The target was the bacterial 50S ribosomal protein L30, from the Terrabacteria group. Its binding site spanned helices, strands and adjoining loops and was rich in arginine. None of the binders described here was made or assayed; structures and outcomes alike were computed.

Target sequence: MVVDQQIKVTLVRSVIGNTERQRASARSLGLTRVNKSVVHPDRPEIRGMIRAIQHLVRVESVAPAEGAAEAQSAPEATAAKTEGANE

Starting antibody Fv: VH: EVQLVESGGGVVQPGGSLRLSCVASGFTFSDYGMNWVRQAPGKGLEWVAFVTKGGVLKYYAESVRGRFTISRDDSKNTVFLQMDSLRPEDTAIYYCAKDPPGGFDEDDDDGGLHWGQGTLVTVSS VL: QSALTQPASVSGSPGQSITISCTGTTSDVGDLDDVSWYQQHPGKAPKAIIFDVSKRPSGISNRFSGSKFGNTASLTISGLQAEDEADYYCAAIAITGAILFGGGTKVTVL

In silico complex, binder last:
């Protein structure tokens, strides 16, 4: 299994009608409008924010060579098998 | 109507392996994250694992990290729990649970987890 | 132990109101804005009765109500009935993304 160092998060539903924690998680992830995508390092605090708004987002694995578009530092990589949206 | 049917439980010795399955119907499976939650005999509920829609991120309780693997196959409306290196303290009923839609969803009555009926795993030494 | 603390048991007579508390005890627990409550009868799967602190799923009696003050959520059952005798669990999403459950409260109807 290839463990991706980065994940691409896309806001696919409006934050309207969600709790303040959920709206704050979206803001902290940089998801300021529907259809915006932001690439983040795969860190525990990022995972926690994504979990809180899992219903609002789509998550995709980002290959290291492909995922350098955002101003995010890559964390340590480990190999992992994932069934991401890379079809 | 949301339905979740778990299977694959049984009796194994410590160190053994089991693979649980949960077949879903009554909702668009690929739109929701899925959980496994367990309950030891006479004890409370303990969350075990979660997989996001799309299957990209997987979350585990510390008690099972490195031994259990959650996965999903959206073409079969199925979530799995591969359990390796089983211990007596893993003995429990394992429930599959659909994550809620959250926020102002079109079905307001779908809040909270929706649970299957569970499958019993017994790890006896 | 549990990041969400519930009383072990609560009892009441038919027609009374009872309240079950659920208190966040560690920094892993957020603001409890997402607290849900589950009812479990013996031998049955849990069923959601409250979500997002105070909302009821369709088909859940309005005798069940939820609230929150500070780091404590509460489930109130008014007009207590024999079929309310069950175990009740609160749950919340931890900062880490885990689901935290309270230890459970056994409700006895006298």
């Amino acid at each position: 299994m290839v463990v991706d160092q980065q994940i691409k998060v896309t806001l696919v539903r409006s934050v309207i009608g969600n709790t303040e924690r959920q709206r704050a998680s979206a803001r902290s992830l940089g998801l300021t409008r529907v259809n915006k995508s932001v690439v983040h390092p795969d860190r525990p605090e990022i995972r926690g924010m994504i979990r809180a708004i899992q219903h609002l987002v789509r998550v995709e694995s980002v290959a290291p060579a492909e995922g350098a578009a955002e101003a995010q530092s890559a964390p340590e990589a480990t190999a992992a098998k994932t069934e991401g949206a890379n079809e | 109507e949301v339905q979740l049917v778990e299977s694959g439980g049984g009796v194994v010795q410590p160190g053994g392996s089991l693979r649980l399955s949960c077949v879903a119907s009554g909702f668009t499976f690929s739109d929701y994250g899925m959980n496994w939650v367990r309950q030891a005999p006479g004890k409370g509920l303990e969350w075990v694992a979660f997989v996001t829609k799309g299957g990209v991120l997987k979350y585990y309780a510390e008690s099972v990290r490195g031994r259990f693997t959650i996965s999903r196959d959206d073409s079969k409306n199925t979530v799995f729990l591969q359990m390796d290196s089983l211990r007596p303290e893993d003995t429990a009923i394992y429930y599959c649970a659909k994550d809620p839609p959250g926020g102002f969803d079109e079905d307001d009555d779908d809040g909270g987890l929706h649970w299957g009926q569970g499958t019993l795993v017994t790890v006896s030494s | 132990q549990s990041a969400l603390t519930q009383p072990a048991s609560v009892s009441g007579s038919p027609g009374q109101s009872i309240t079950i508390s659920c208190t966040g005890t560690t920094s892993d627990v957020g603001d409890l804005d997402d607290v849900s409550w589950y009812q479990q009868h013996p031998g049955k799967a849990p069923k959601a009765i409250i979500f997002d602190v105070s909302k009821r799923p369709s088909g859940i009696s309005n005798r069940f109500s939820g609230s929150k003050f500070g780091n404590t959520a509460s489930l109130t059952i008014s007009g207590l009935q024999a079929e309310d005798e069950a175990d009740y669990y609160c749950a919340a999403i931890a900062i880490t993304g885990a689901i935290l459950f309270g230890g459970g409260t056994k409700v006895t109807v006298l």

Residues were numbered sequentially along each chain. H: and L: mark the binder's heavy and light chains, and target residues carry no prefix. Initially, H:Phe50, H:Tyr59 and L:Ile93 lay against Arg51, which formed a salt bridge with H:Asp99, while L:Asp34 paired with Arg21. Each candidate was built from the best design so far and compared with it.

Once H:G55W/H:V56S was made, the predicted interaction with the target was undermined. In CDR-H2, H:Val56 had rested against Val59, Glu60 and Ser61, whereas serine only grazed Val59, and the pose shifted. Neither glycine nor tryptophan at H:55 held a steady contact. Lost valine packing was a plausible cause, although the substitutions were not separated.

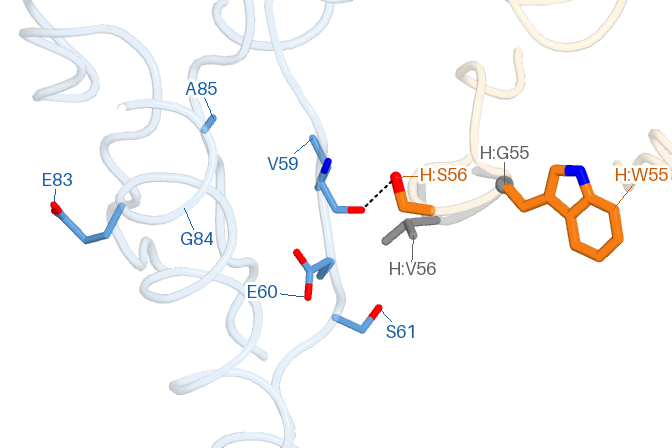
H:G55W/H:V56S near Val59, Glu60 and Ser61, with old side chains gray, new ones orange and target residues blue. In every panel, a dashed line is a polar contact in that particular model; some don't hold up in repeat predictions, and the text doesn't count them.

H:G54D/H:G102S/L:I95L was a probable improvement and was carried forward. Where glycine had made no lasting contact, H:Asp54 in CDR-H2 met Arg58 and Val59 and hydrogen-bonded to the Val59 backbone. In CDR-H3, H:Ser102 settled against His55, and H:Phe104 reached Ile16 as the pose shifted. L:95 remained peripheral, so the new heavy-chain contacts seemed the likelier explanation.

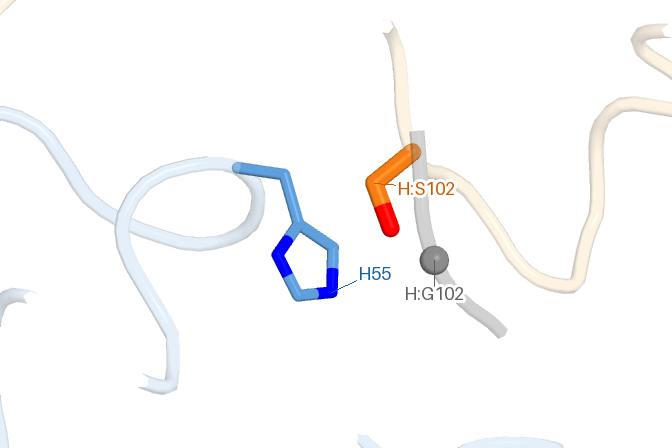
H:G102S beside His55.

Introduced into the binder, H:F50H/L:D33E gave a predicted affinity that was compromised. Histidine at H:50 in CDR-H2 stayed against Arg51 but exchanged packing with Gln54 for a hydrogen bond, while L:Glu33 in CDR-L1 made fuller contact with Thr19. The smaller, more polar ring may have covered this surface less well than phenylalanine.

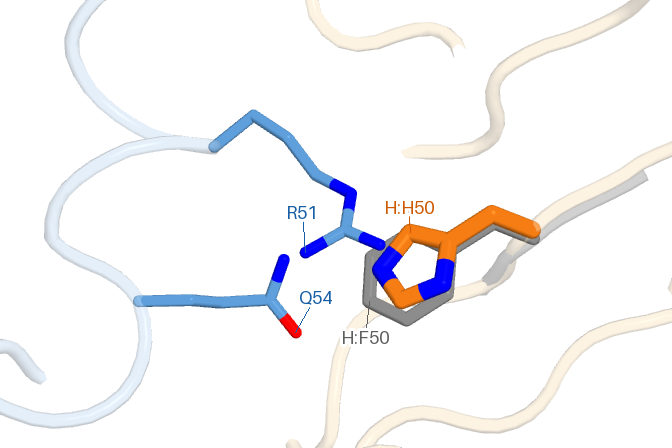
H:F50H with Arg51 and Gln54.

Our model estimated that H:F50I/H:K58G/H:Y59H greatly diminished binding. No reliable pose emerged, so the new contacts were unknown. Previously, these CDR-H2 residues had placed two aromatic rings against Arg51 and made two hydrogen bonds to Arg47. Broad rings suit the flat guanidinium group of arginine, and replacing both while adding a flexible glycine may have dismantled this patch.

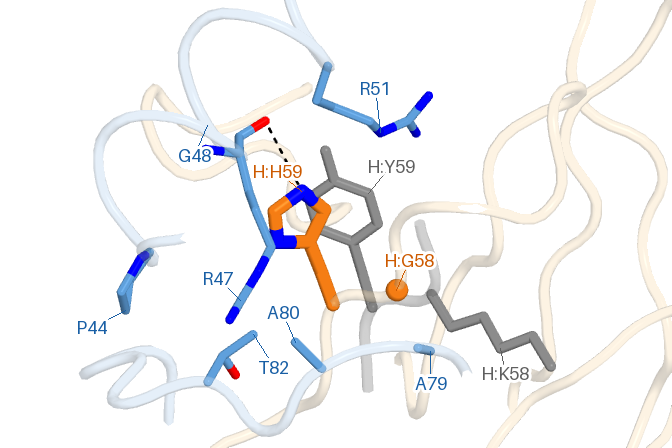
H:K58G/H:Y59H near Pro44, Arg47, Gly48 and Arg51.

Once H:G55L/H:Y59R was made, the modelled interaction was severely undermined. The binder could not be placed with confidence. H:Gly55 had made no steady contact, but H:Tyr59 had lain against Arg47 and Arg51 and bonded to the Arg47 backbone. An arginine there would presumably be repelled by both, although leucine may also have strained the loop.

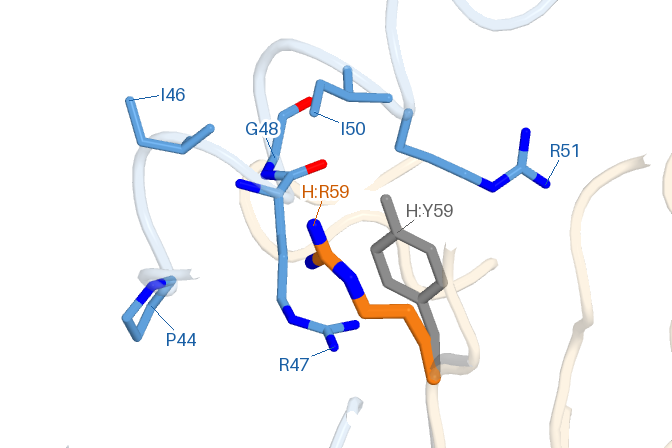
H:Y59R laid onto the earlier design's pose, near Arg47, Ile50 and Arg51.

H:F50W/H:Y59V/H:D99E was a probable impairment, and a large one. All three original residues had engaged Arg51, the aromatics by packing and the CDR-H3 aspartate by a salt bridge, and no dependable pose showed their replacements. Removal of H:Tyr59 was shared with the two preceding candidates, which implicated it without isolating it.

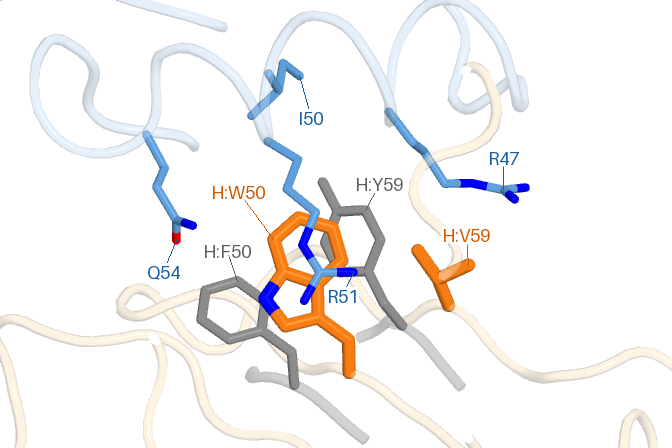
H:F50W/H:Y59V with Arg47, Ile50, Arg51 and Gln54.

Introduced into the binder, H:D54N/L:I93G gave a computed affinity that was badly compromised. The pose was too uncertain to interpret. Asparagine removed a negative charge beside Arg58, and glycine removed the CDR-L3 side chain that had leaned on Arg51. Either loss could have contributed.

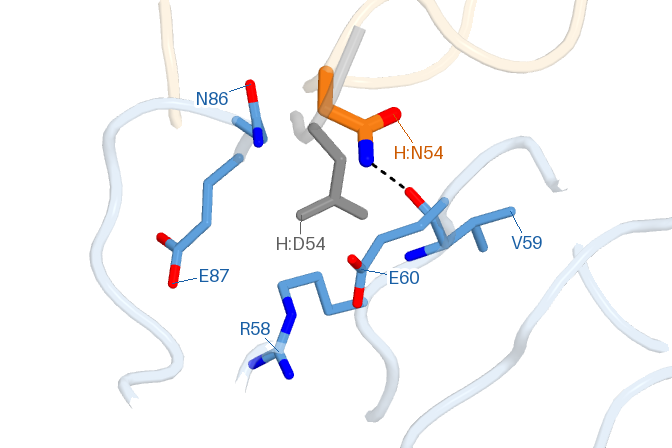
H:D54N near Arg58, Val59 and Glu60.

Our model estimated that H:P101R/L:I93L boosted binding, and both substitutions were kept. H:Arg101 in CDR-H3 lay against His55, where proline had made no stable contact. L:Leu93 retained the backbone hydrogen bond to Arg21 and extended its packing from Arg51 alone to Arg21 and Ala52 as well. A closer fit at either site may have outweighed the cost of adding positive charge near a basic surface.

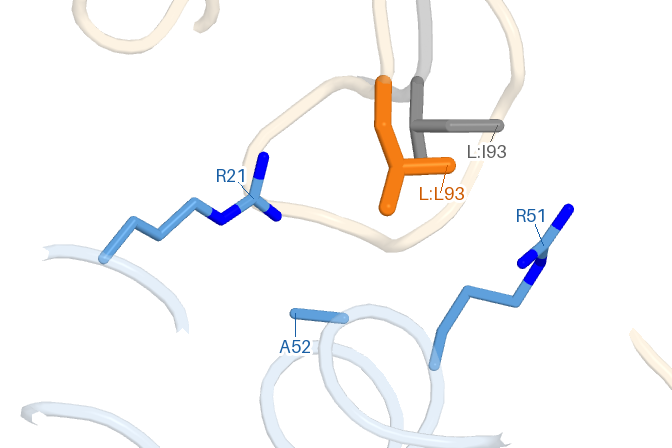
L:I93L with Arg21, Arg51 and Ala52.

Once H:D99E/H:P100N was made, the predicted interaction was strengthened, and this became the best design so far. Glutamate preserved the salt bridge to Arg51, and H:100 had no steady contact before or after. The contacts did not explain the gain, though longer reach or a freer CDR-H3 backbone might have helped.

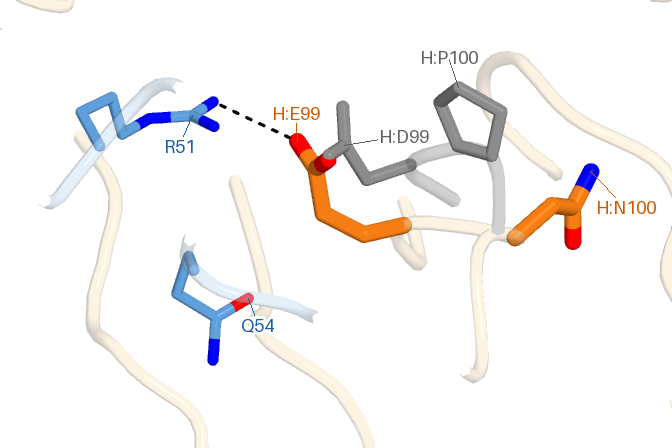
H:D99E/H:P100N near Arg51 and Gln54.

H:T52Q/L:D33K/L:G97E was a probable impairment. H:Gln52 in CDR-H2 gained contact with Val59, but L:Lys33 drew away from Thr19, and L:Glu97 in CDR-L3 lost the backbone hydrogen bond that glycine had made to Arg51. That loss, or the charge reversal near Arg21, plausibly outweighed the added packing.

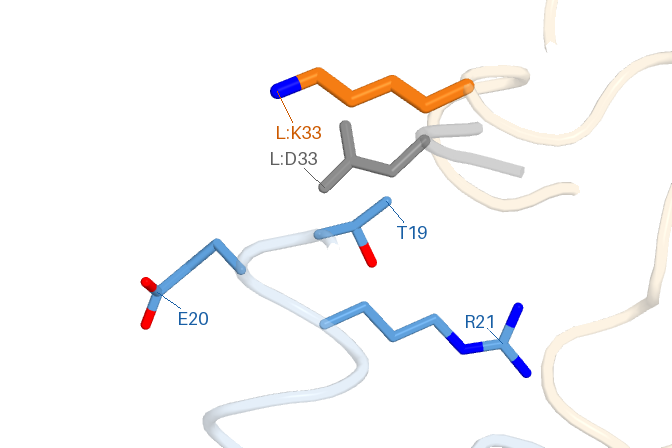
L:D33K beside Thr19, Glu20 and Arg21.

Introduced into the binder, the reversions H:E99D/H:S102G gave a predicted affinity that was roughly conserved, and they were not adopted. Aspartate kept the Arg51 salt bridge, and both it and the H:Arg101 backbone gained hydrogen bonds to Gln54. H:102 only skimmed the target in either form. Both acids thus appeared acceptable at H:99.

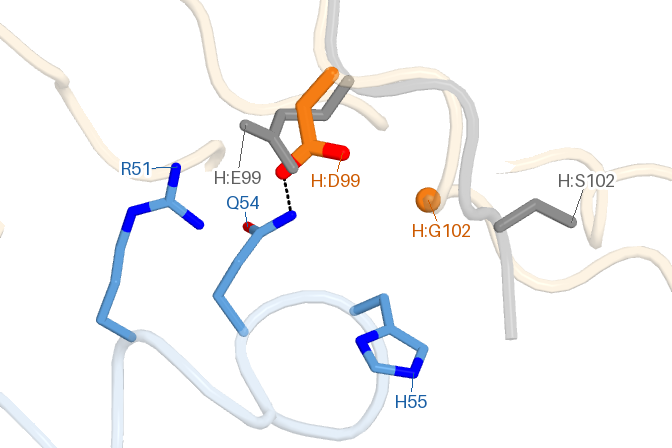
H:E99D/H:S102G with Arg51, Gln54 and His55.

Our model estimated that H:G33S/H:V56I/L:D52Y did not appreciably change binding, and the candidate was set aside. H:Ser33 in CDR-H1 and L:Tyr52 in CDR-L2 turned marginal contacts into hydrogen bonds to Gln54 and Gln22, respectively, and the tyrosine also covered Thr19. H:Ile56 kept Val59 and Glu60 but lost Ser61. The added bonds may merely have replaced bonds to water.

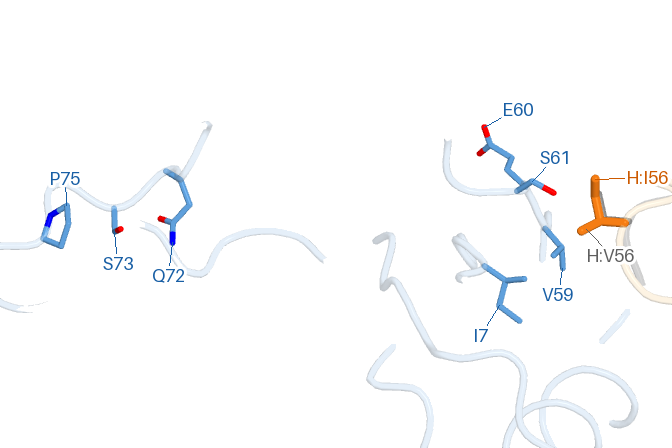
H:V56I near Ile7, Val59, Glu60 and Ser61.

Once H:T52S/H:D54S was made, the modelled interaction was strongly undermined. H:Ser52 lost a faint contact with Gln54, and H:Ser54 still bonded to the Val59 backbone but no longer packed against that residue. The backbone hydrogen bond from H:Lys58 to Arg47 also disappeared. This suggested that the size or charge of H:Asp54 helped to seat CDR-H2.

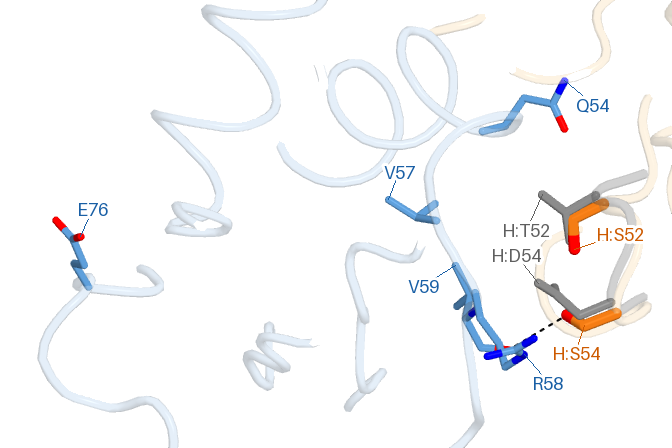
H:T52S/H:D54S with Gln54, Val57, Arg58 and Val59.

H:G103D/L:L93Q/L:A94Y was a probable impairment. The contacts offered no explanation: H:Asp103 in CDR-H3 gained packing with Val12 and Arg13 and a salt bridge to Arg58, L:Gln93 added hydrogen bonds to the Gly48 and Ala52 backbones, and L:Tyr94 kept the backbone bond to Arg21. Burying polar groups may have cost more than these interactions returned.

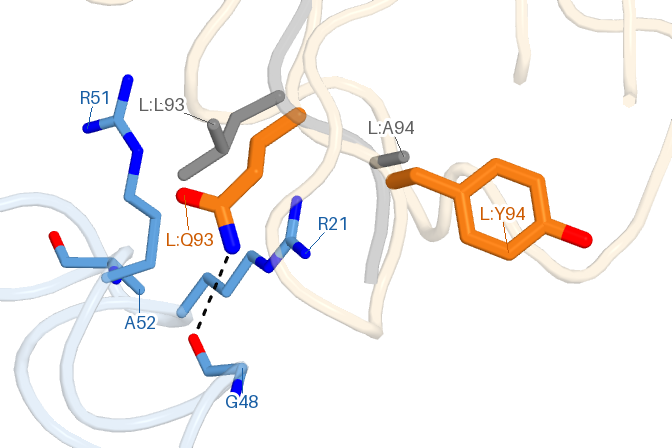
L:L93Q/L:A94Y with Arg21, Gly48, Arg51 and Ala52.

Introduced into the binder, H:G103P/H:F104Y/L:A94D gave a predicted affinity that was improved, and all three were carried forward. Glycine had only brushed the target, whereas H:Pro103 nestled against Val12, Arg13, His55 and Leu56. The ring at H:104 moved from Arg13 to Val12, and L:Asp94 kept the backbone bond to Arg21. Elsewhere, H:Asn35 bonded to Arg51, and H:Lys53 and H:Glu99 engaged Gln54, although H:Leu57 left Val59. Proline may have filled this patch and stiffened CDR-H3, and aspartate may have suited the basic surroundings, but neither was tested alone.

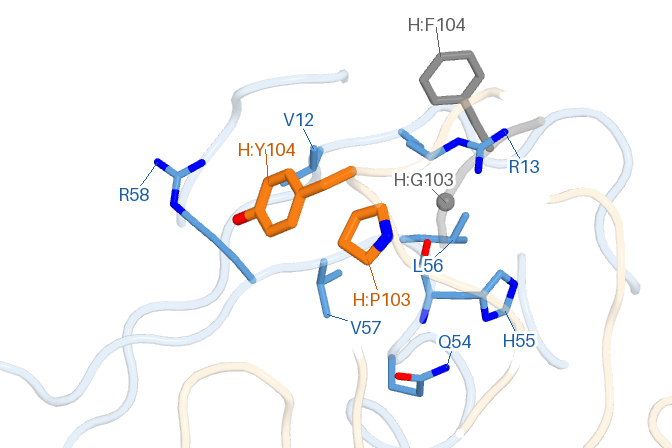
H:G103P/H:F104Y near Val12, Arg13, His55 and Leu56, with the old binder laid onto the new pose.

Our model estimated that H:Y104S/L:L93M diminished binding. Serine traded the tyrosine's contact with Val12 for a backbone hydrogen bond to Arg13, while methionine kept leucine's contacts and added packing with Arg21. H:Pro103 also lost Val12, and H:Glu99 and H:Arg101 lost Gln54. Although CDR-H2 gained contacts, the pattern suggested that the tyrosine had helped to position CDR-H3.

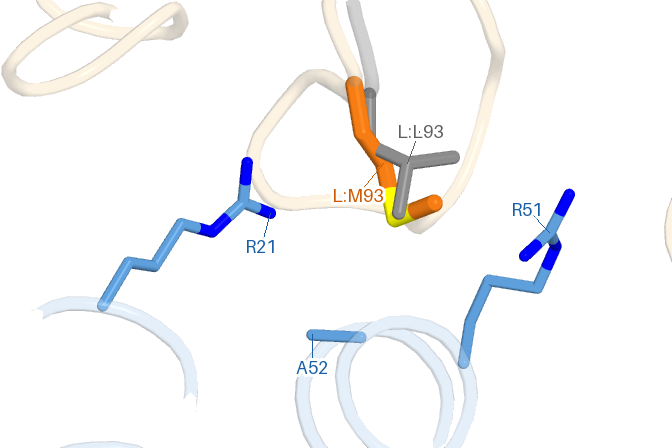
L:L93M with Arg21, Arg51 and Ala52.

Once H:D54S/H:R101L was made, the computed interaction was sharply undermined. Serine lost the hydrogen bond and most of the contact with Val59. Leucine still lay against His55 but lacked the backbone bond to Gln54, which also parted from H:Lys53 and H:Glu99. Every candidate that replaced H:Asp54 had now fared much worse, pointing to its carboxylate, though always alongside another substitution.

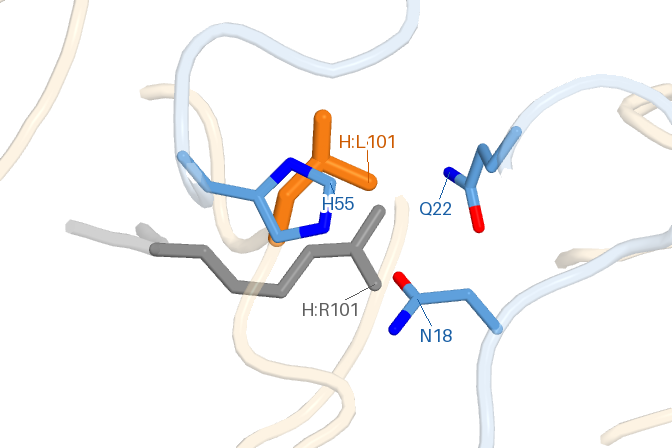
H:R101L near Asn18, Gln22 and His55.

H:Y104H/L:L93G was a probable impairment. Histidine left Val12 and scarcely reached Arg13, while glycine kept the backbone bond to Arg21 but had no side chain to set against Arg51 and Ala52. CDR-H3 shed the same neighboring contacts as in the H:Ser104 candidate, consistent with a supporting role for the larger ring.

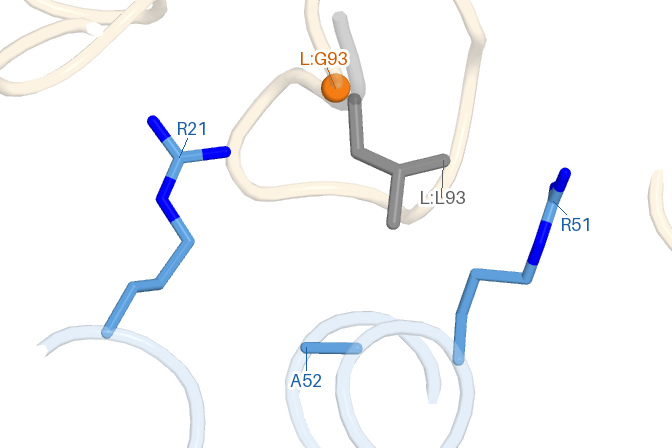
L:L93G with Arg21, Arg51 and Ala52.

The best design overall combined H:G54D/H:D99E/H:P100N/H:P101R/H:G102S/H:G103P/H:F104Y with L:I93L/L:A94D/L:I95L. It was predicted to bind far better than the starting Fv, with a confidently modelled interface.

Final design: VH: EVQLVESGGGVVQPGGSLRLSCVASGFTFSDYGMNWVRQAPGKGLEWVAFVTKDGVLKYYAESVRGRFTISRDDSKNTVFLQMDSLRPEDTAIYYCAKENRSPYDEDDDDGGLHWGQGTLVTVSS VL: QSALTQPASVSGSPGQSITISCTGTTSDVGDLDDVSWYQQHPGKAPKAIIFDVSKRPSGISNRFSGSKFGNTASLTISGLQAEDEADYYCAALDLTGAILFGGGTKVTVL

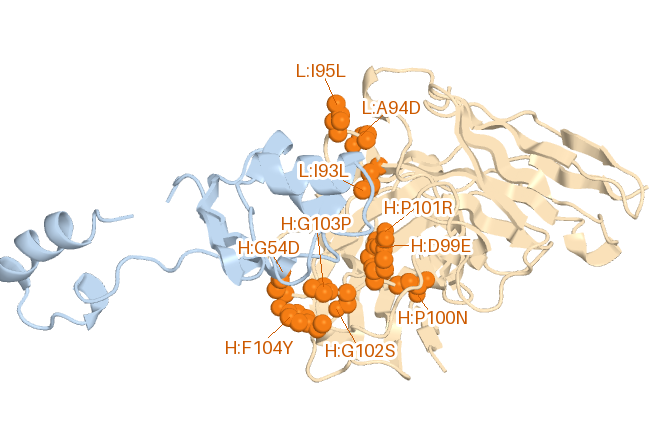
The final complex, with the target pale blue, the binder pale orange and side chains that differ from the start as orange spheres.

Taken together, the predictions favored a binder that surrounded the target's arginines with both packing and negative charge, although no substitution was examined singly. Around Arg51, they favored aromatic H:Phe50 and H:Tyr59, either acid at H:99, leucine at L:93 and glycine at L:97. Arg21 was held by L:Asp34 and the CDR-L3 backbone. Along the strand from Val57 to Ser61, the preferred residues were aspartate at H:54 and a branched hydrophobic side chain at H:56. The patch formed by Val12, Arg13, His55 and Leu56 was best served by H:Arg101, a compact proline at H:103 and a large aromatic ring at H:104.

The predictions argued most strongly against candidates that replaced H:Tyr59 or H:Asp54. They also disfavored those with serine at H:56, serine or histidine at H:104, glycine or glutamine at L:93, or lysine at L:33. Extra hydrogen bonds and salt bridges did not by themselves signal tighter predicted binding.